Biochemist: The target is a DUF86 domain-containing protein from Gammaproteobacteria: MTDTGITLYLSEVTRHIDEYIHELDELSQIDSLNSRDYRAAERLLQLMTEVCIGLSKHWLKQHKSSTSSNAYQTFSELTNLGFLSEAELLSWRKIIGLRNALVHDYLNIDQSIVKTVIKKQHYITMHVFSIKAITELKKDS

The starting binder is a nanobody, numbered sequentially along its chain: QVQLQESGGGLVQPGGSLRLSCAASGSISSLDAVGWYRQPPGKQREWVATIIGDGSTLYADSVKGRFAISRDNAKNTVYLQMNDLKPEDTAVYYCNALLGGVQSWGQGTQVTVSS

Predicted complex (target, then binder):
């Protein structure tokens, strides 16, 4: 990706992140989520995770000549480079596991898991990662 | 879990300034991130600013150029300098610390911007 291309990408991604976080925050304040709320939450968590995975691949590419198509492996390699802690990596294993379930619909998603992520605002981990990645990518653009 | 205590809120006129403090019970240099969030009256809590472990910062569009997040590792304190305050900045301000996927929230401090 060219310098102009990465700048446009980061601008677009930042706008999406702001929108997703705002909507997730709105959902977190609803006491009793209805079925429309759950569908919105599932989609927002999927989208936020996909943005983070995309950012992670761009970040890793700045530091290695070869990268992995495997999402978890990309986060593991960032951890090996010292950009994430082992505890952060553990969190990402869970986040990617949830995304895989949401994307592939292999299992009925337990709504209590989605409710917990929303109510305890576990998506803040995704937001913090996105900030780290965008900050690093801007340093090299 | 890190214990957090916000302070520095108060009543201020439009165009005024305040500095909020978030004192941590332990080292902030080991935290993944410290962020400021705010909850305006009758609205949801919204993100304001974040400082990460290497000192890098990011801000919500609504506060860019007016607010500055910083930290003092020796005092285990994170600050939010708020300048050119507007009535829409009225909110309870909370700090959040993130370490390894575990969050800690402070109890909040009230900021009221009114003439």
């Amino acid at each position: 990706m060219t310098d102009t291309g990465i700048t446009l990408y980061l601008s677009e991604v930042t706008r999406h992140i702001d929108e997703y976080i705002h909507e997730l925050d709105e959902l977190s304040q609803i006491d009793s989520l209805n079925s429309r709320d759950y569908r919105a939450a599932e989609r927002l968590l999927q989208l936020m995770t996909e943005v983070c995975i995309g950012l992670s691949k761009h970040w890793l590419k700045q530091h290695k000549s070869s990268t992995s198509s495997n999402a978890y492996q990309t986060f593991s390699e960032l951890t090996n480079l010292g950009f994430l802690s082992e505890a952060e990596l553990l969190s990402w294993r869970k986040i990617i596991g949830l995304r895989n379930a949401l994307v592939h619909d292999y299992l009925n998603i337990d709504q209590s898991i989605v409710k917990t992520v929303i109510k305890k605002q576990h998506y803040i981990t995704m937001h913090v990662f996105s900030i780290k990645a965008i900050t690093e990518l801007k340093k090299d653009s | 879990q890190v214990q957090l205590q916000e302070s520095g809120g108060g009543l201020v006129q439009p165009g005024g300034s305040l500095r909020l403090s978030c004192a941590a019970s332990g080292s902030i240099s080991s935290l993944d991130a410290v962020g400021w969030y705010r909850q305006p009256p009758g609205k949801q809590r919204e993100w304001v600013a974040t400082i990460i472990g290497d000192g890098s910062t990011l801000y919500a569009d609504s506060v860019k150029g007016r607010f500055a997040i910083s930290r003092d590792n020796a005092k285990n304190t994170v600050y939010l300098q708020m300048n050119d305050l507007k009535p829409e900045d009225t909110a309870v301000y909370y700090c959040n610390a993130l370490l390894g996927g575990v969050q800690s929230w402070g109890q909040g401090t009230q900021v009221t911007v009114s003439s």

Where does it sit?

Structural biologist: On a helical face around target I124, V128 and I131, a hydrophobic patch with acidic residues at its edges. Both CDR loops and framework make contact. All structures and outcomes here are computed predictions, not measurements.

Biochemist: The first trial is A33K+S56H+L58Y. Binder A33 in CDR1 touches target V128, while S56 and L58 in CDR2 meet target T135 and I131. Any binding penalty?

Structural biologist: Yes, a large predicted penalty. No reliable pose emerges. Larger side chains may crowd the patch, but no single replacement can be blamed.

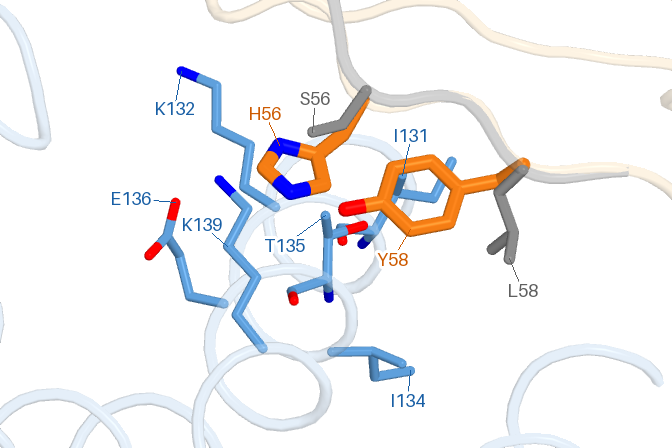
L58Y and S56H on the earlier pose near target I131 and T135, with old side chains gray, new ones orange and target residues blue. Only one of the repeated predictions is pictured each time, with dashes for its possible hydrogen bonds; some don't hold up in repeat predictions, and the text doesn't count them.

Biochemist: In D32L+I52Q+G100R, the old aspartate lies against target E88, the isoleucine against target K132, and the CDR3 glycine's backbone hydrogen-bonds to target S91. Where does this variant stand?

Structural biologist: Far behind the start, as modelled. Its placement is uncertain, and with all three loops altered, so is the cause.

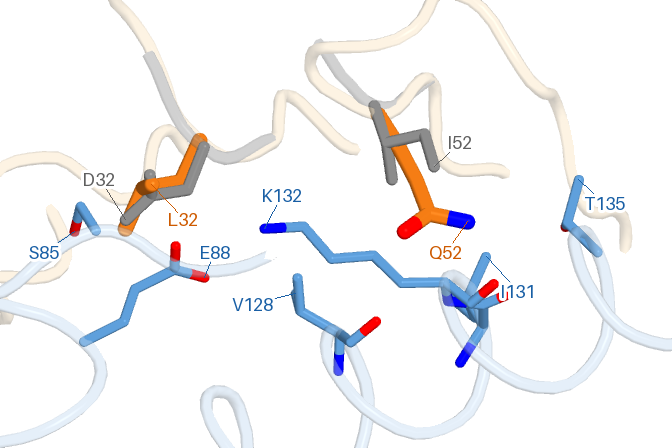
D32L and I52Q on the earlier pose, near target E88 and K132.

Biochemist: D32S+D54L+S56T changes the neighbours of target E88 and T135, plus binder D54, which salt-bridges target K139 near E136. What's the binding outcome?

Structural biologist: A large predicted reduction, without a dependable pose. Losing the salt bridge might outweigh any relief from repulsion, though that isn't isolated.

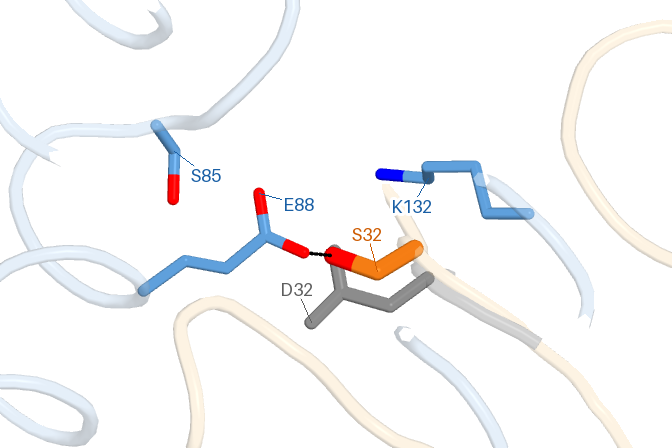
D32S with target S85, E88 and K132.

Biochemist: D32N alone removes the negative charge beside target E88. Is that a weaker or stronger partner?

Structural biologist: Much weaker, the prediction suggests, with no settled pose. An amide of similar size should ease repulsion, so the contacts don't explain this.

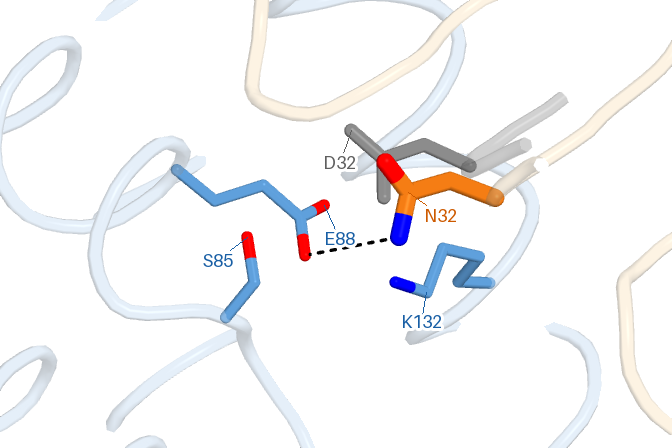
D32N with target S85, E88 and K132.

Biochemist: A33Y+G100Y puts rings where small binder residues meet target V128 and S91. Does binding pay a price?

Structural biologist: A heavy one is predicted. The binder finds no convincing position, perhaps because one or both tyrosines lack room.

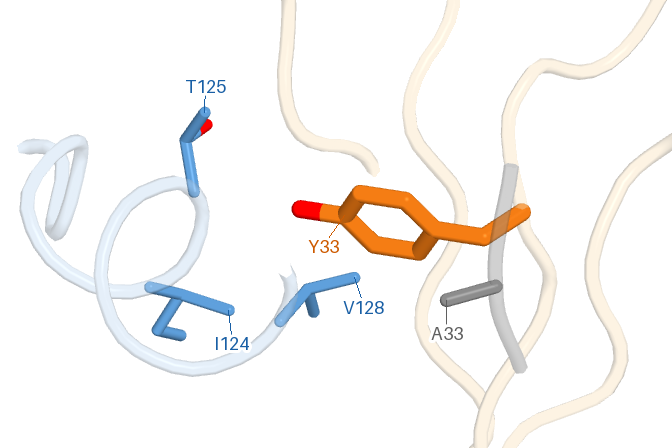
A33Y with target I124, T125 and V128.

Biochemist: Q103N shortens a CDR3 residue that touches target I124 and hydrogen-bonds to the target's Q121 backbone. How does it rank?

Structural biologist: Ahead of the start in predicted binding, so it becomes the best design so far. Binder N103 hydrogen-bonds to the backbones of target K120 and Q121. Elsewhere, binder R45 gains a salt bridge to target D25, and binder D32 and Q44 hydrogen-bond to target S85 and E26, though some hydrophobic packing goes. The shorter amide may let these polar groups settle together.

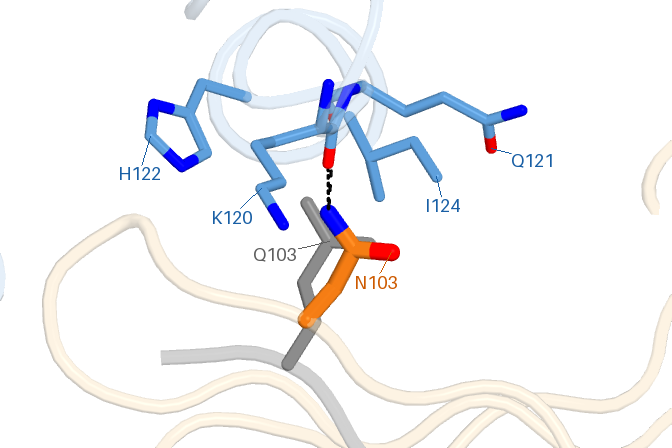
Q103N with target K120, Q121 and I124.

Biochemist: On that background, L98G removes a CDR3 side chain resting against target V128. What happens to binding?

Structural biologist: A large computed drop. No trustworthy pose remains. Glycine probably leaves the hydrophobic patch uncovered and may loosen the loop.

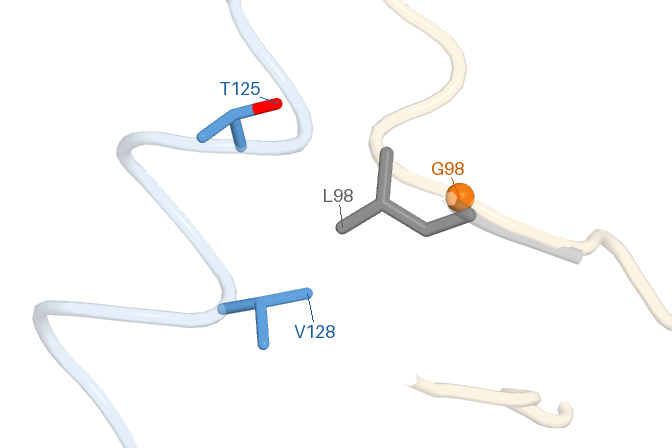
L98G on the earlier pose, near target T125 and V128.

Biochemist: D32E+L98F lengthens the acid beside target S85 and E88 and enlarges the residue on target V128. Weaker or stronger?

Structural biologist: Weaker, by prediction. Binder F98 spreads across target I124, T125 and V128, while binder E32 loses the hydrogen bond but stays near target E88. The pose shifts and binder R45 loses its salt bridge, so broader packing may come at the expense of polar contacts.

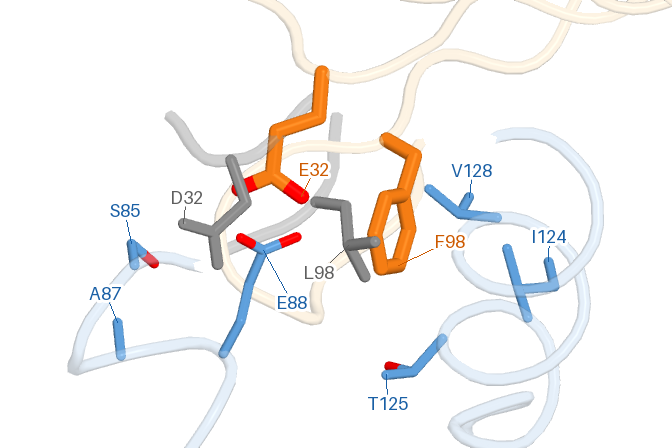
L98F and D32E with target S85, E88, I124 and V128.

Biochemist: In L58Y+G100D, the old leucine contacts target I131, K132 and T135, and the glycine grazes target A87 and S91. Any penalty?

Structural biologist: Yes, a predicted penalty. Binder Y58 keeps target I131 and T135 but loses K132, binder D100 remains peripheral, and binder D32 loses its bond to target S85. Either poorer packing or added negative charge could be responsible.

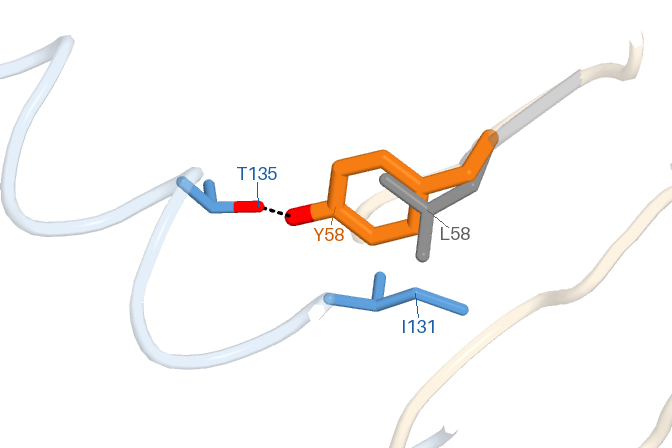
L58Y near target I131 and T135, with the old binder overlaid on the new pose.

Biochemist: D32N+G100L+N103Y changes that glycine, the aspartate bonded to target S85, and the asparagine bonded to target K120 and Q121. Where does it stand against the best design so far?

Structural biologist: Far behind in the predictions, with no credible pose. Tyrosine may disrupt the backbone bonds, but D32N was already damaging alone.

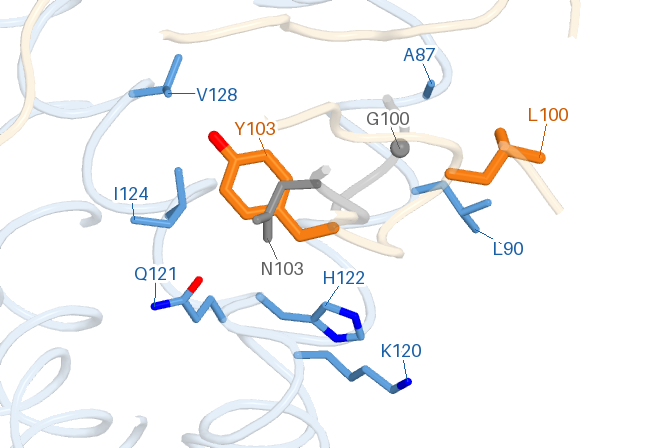
N103Y and G100L with target A87, K120, Q121 and I124.

Biochemist: What's the outcome of D32N+G100R, replacing the same aspartate by target S85 and glycine by target A87?

Structural biologist: A steep reduction in expected binding. The binder cannot be placed reliably. D32N could account for that, so arginine's own effect is unclear.

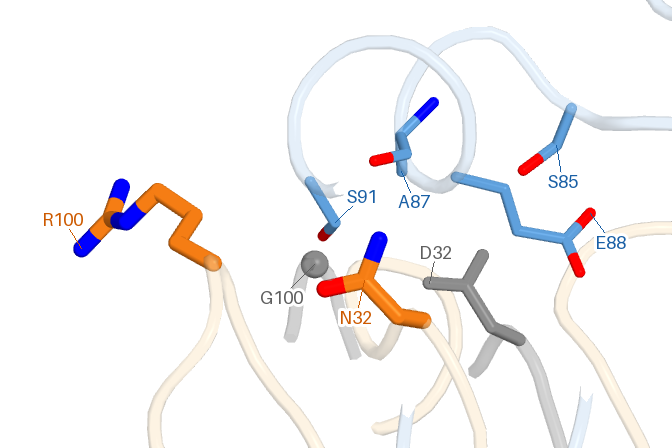
D32N and G100R with target S85, A87, E88 and S91.

Biochemist: G100Y changes only the glycine skimming target A87 and S91. A weaker or stronger partner?

Structural biologist: Much weaker, as computed. Tyrosine rests against target A87, but binder D32 loses its bond to target S85 and its proximity to target E88. The ring may push CDR1 away from that edge.

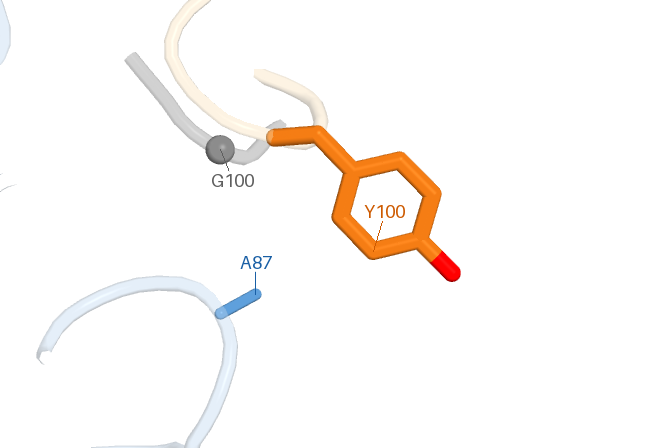
G100Y with target A87.

Biochemist: L58I+L98G+G101N alters the leucines on target I131 and V128, plus a CDR3 glycine brushing target S91, H122 and T125. Any cost?

Structural biologist: Yes, a large modelled cost. In a different pose, binder I58 meets target H127, V128 and I131, and binder N101 meets target H122. Binder G98 holds no lasting contact, again suggesting that its leucine anchors the interface.

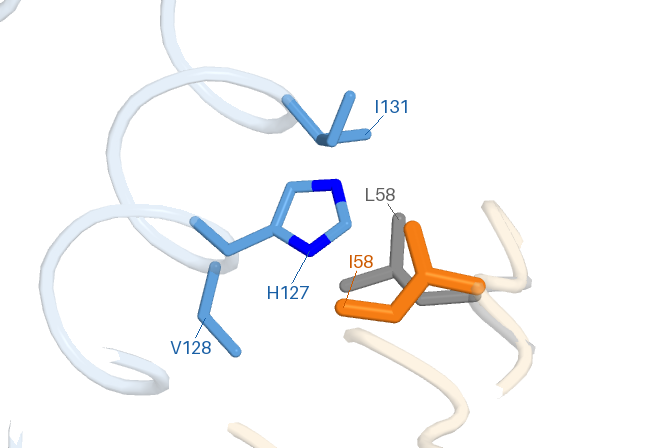
L58I near target H127, V128 and I131, with the old binder overlaid on the new pose.

Biochemist: L58K+V102S+N103P replaces the leucine on target I131, a CDR3 valine just reaching target H122, and the asparagine bonded to target K120 and Q121. Where does it land?

Structural biologist: Ahead in predicted binding, and all three replacements carry forward. Binder K58 salt-bridges target D18 while still touching I131, which suits lysine's charged tip and hydrocarbon stem. Binder P103 lies against target Q121 and I124, and binder S102 makes no consistent contact. The pose shifts, with binder Q44 and R45 trading their bonds to target E26 and D25 for contacts with target Q29. The new salt bridge or a stiffer loop may help, but neither is isolated.

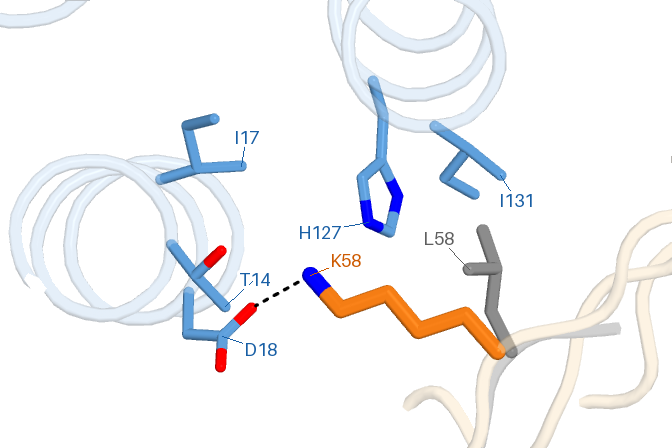
L58K near target D18, H127 and I131, with the old binder overlaid on the new pose.

Biochemist: G53K+G100R replaces a CDR2 glycine lacking stable contact and the glycine at the fringe of target A87 and S91. What's the binding outcome?

Structural biologist: A predicted improvement, and both are kept. Binder R100 leans on target A87, binder K53 still lacks a steady partner, and binder K58 gains a hydrogen bond to target H127. Tyrosine also reached target A87, so that contact alone explains little. Added positive charge may suit the acidic surroundings, and unlike the earlier arginine variants, this one retains binder D32.

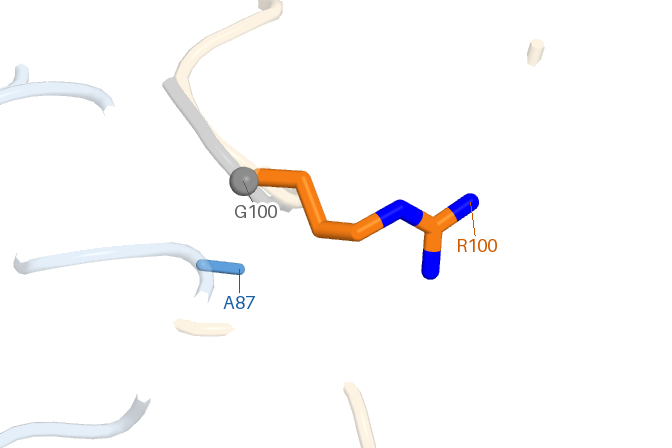
G100R with target A87.

Biochemist: D32N+T50S changes the aspartate near target E88 and a CDR2 threonine against target I131. Weaker or stronger?

Structural biologist: Far weaker, the prediction indicates. The binder sits differently, with its N32 hydrogen-bonding to target S28, Q29 and K119, and its S50 only skirting target Q121 and I124. The aspartate may help set the orientation, though losing threonine's methyl could contribute.

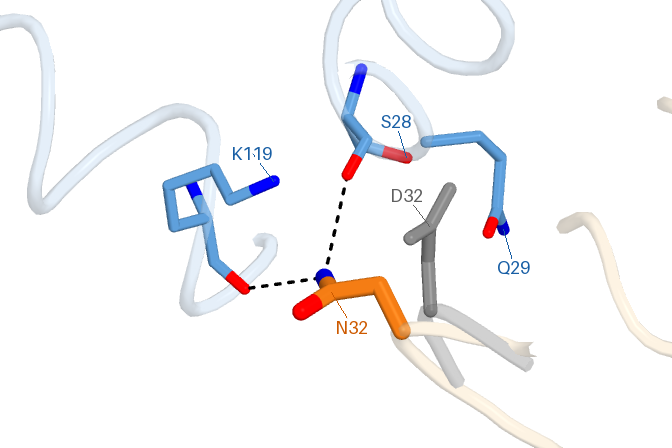
D32N near target S28, Q29 and K119, with the old binder overlaid on the new pose.

Biochemist: Which design is best overall?

Structural biologist: The one carrying G53K+L58K+G100R+V102S+Q103P, which ranks far above the start and has a confidently predicted interface: QVQLQESGGGLVQPGGSLRLSCAASGSISSLDAVGWYRQPPGKQREWVATIIKDGSTKYADSVKGRFAISRDNAKNTVYLQMNDLKPEDTAVYYCNALLRGSPSWGQGTQVTVSS

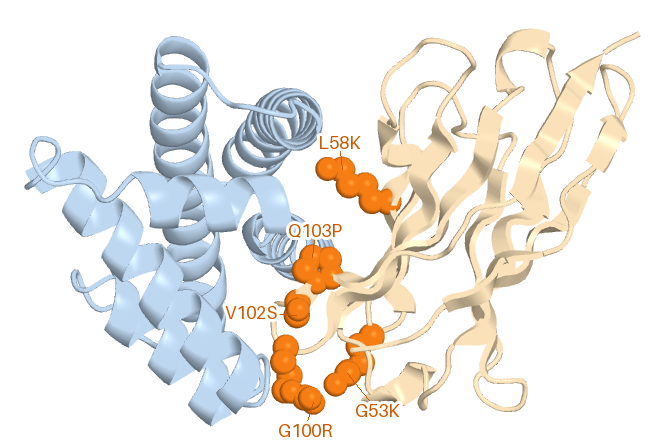
The final complex, with target pale blue, binder pale orange and side chains differing from the start as orange spheres.

Biochemist: So what does this target want from a binder?

Structural biologist: The predictions favor hydrophobic cover over target I124, V128 and I131, supplied by binder L98 with A33, T50 and I52, while framework W47 and W105 meet target H127 and Q121. At binder 103, they favor compact asparagine or, in combination, proline. They also favor lysine at binder 58, reaching target D18, and positive residues at binder 53 and 100, although those gains come only from grouped replacements.

They argue against glycine at binder 98, tyrosine at binder 100, and replacing binder D32. That aspartate looks mismatched beside target E88, yet every variant without it is predicted to fare worse.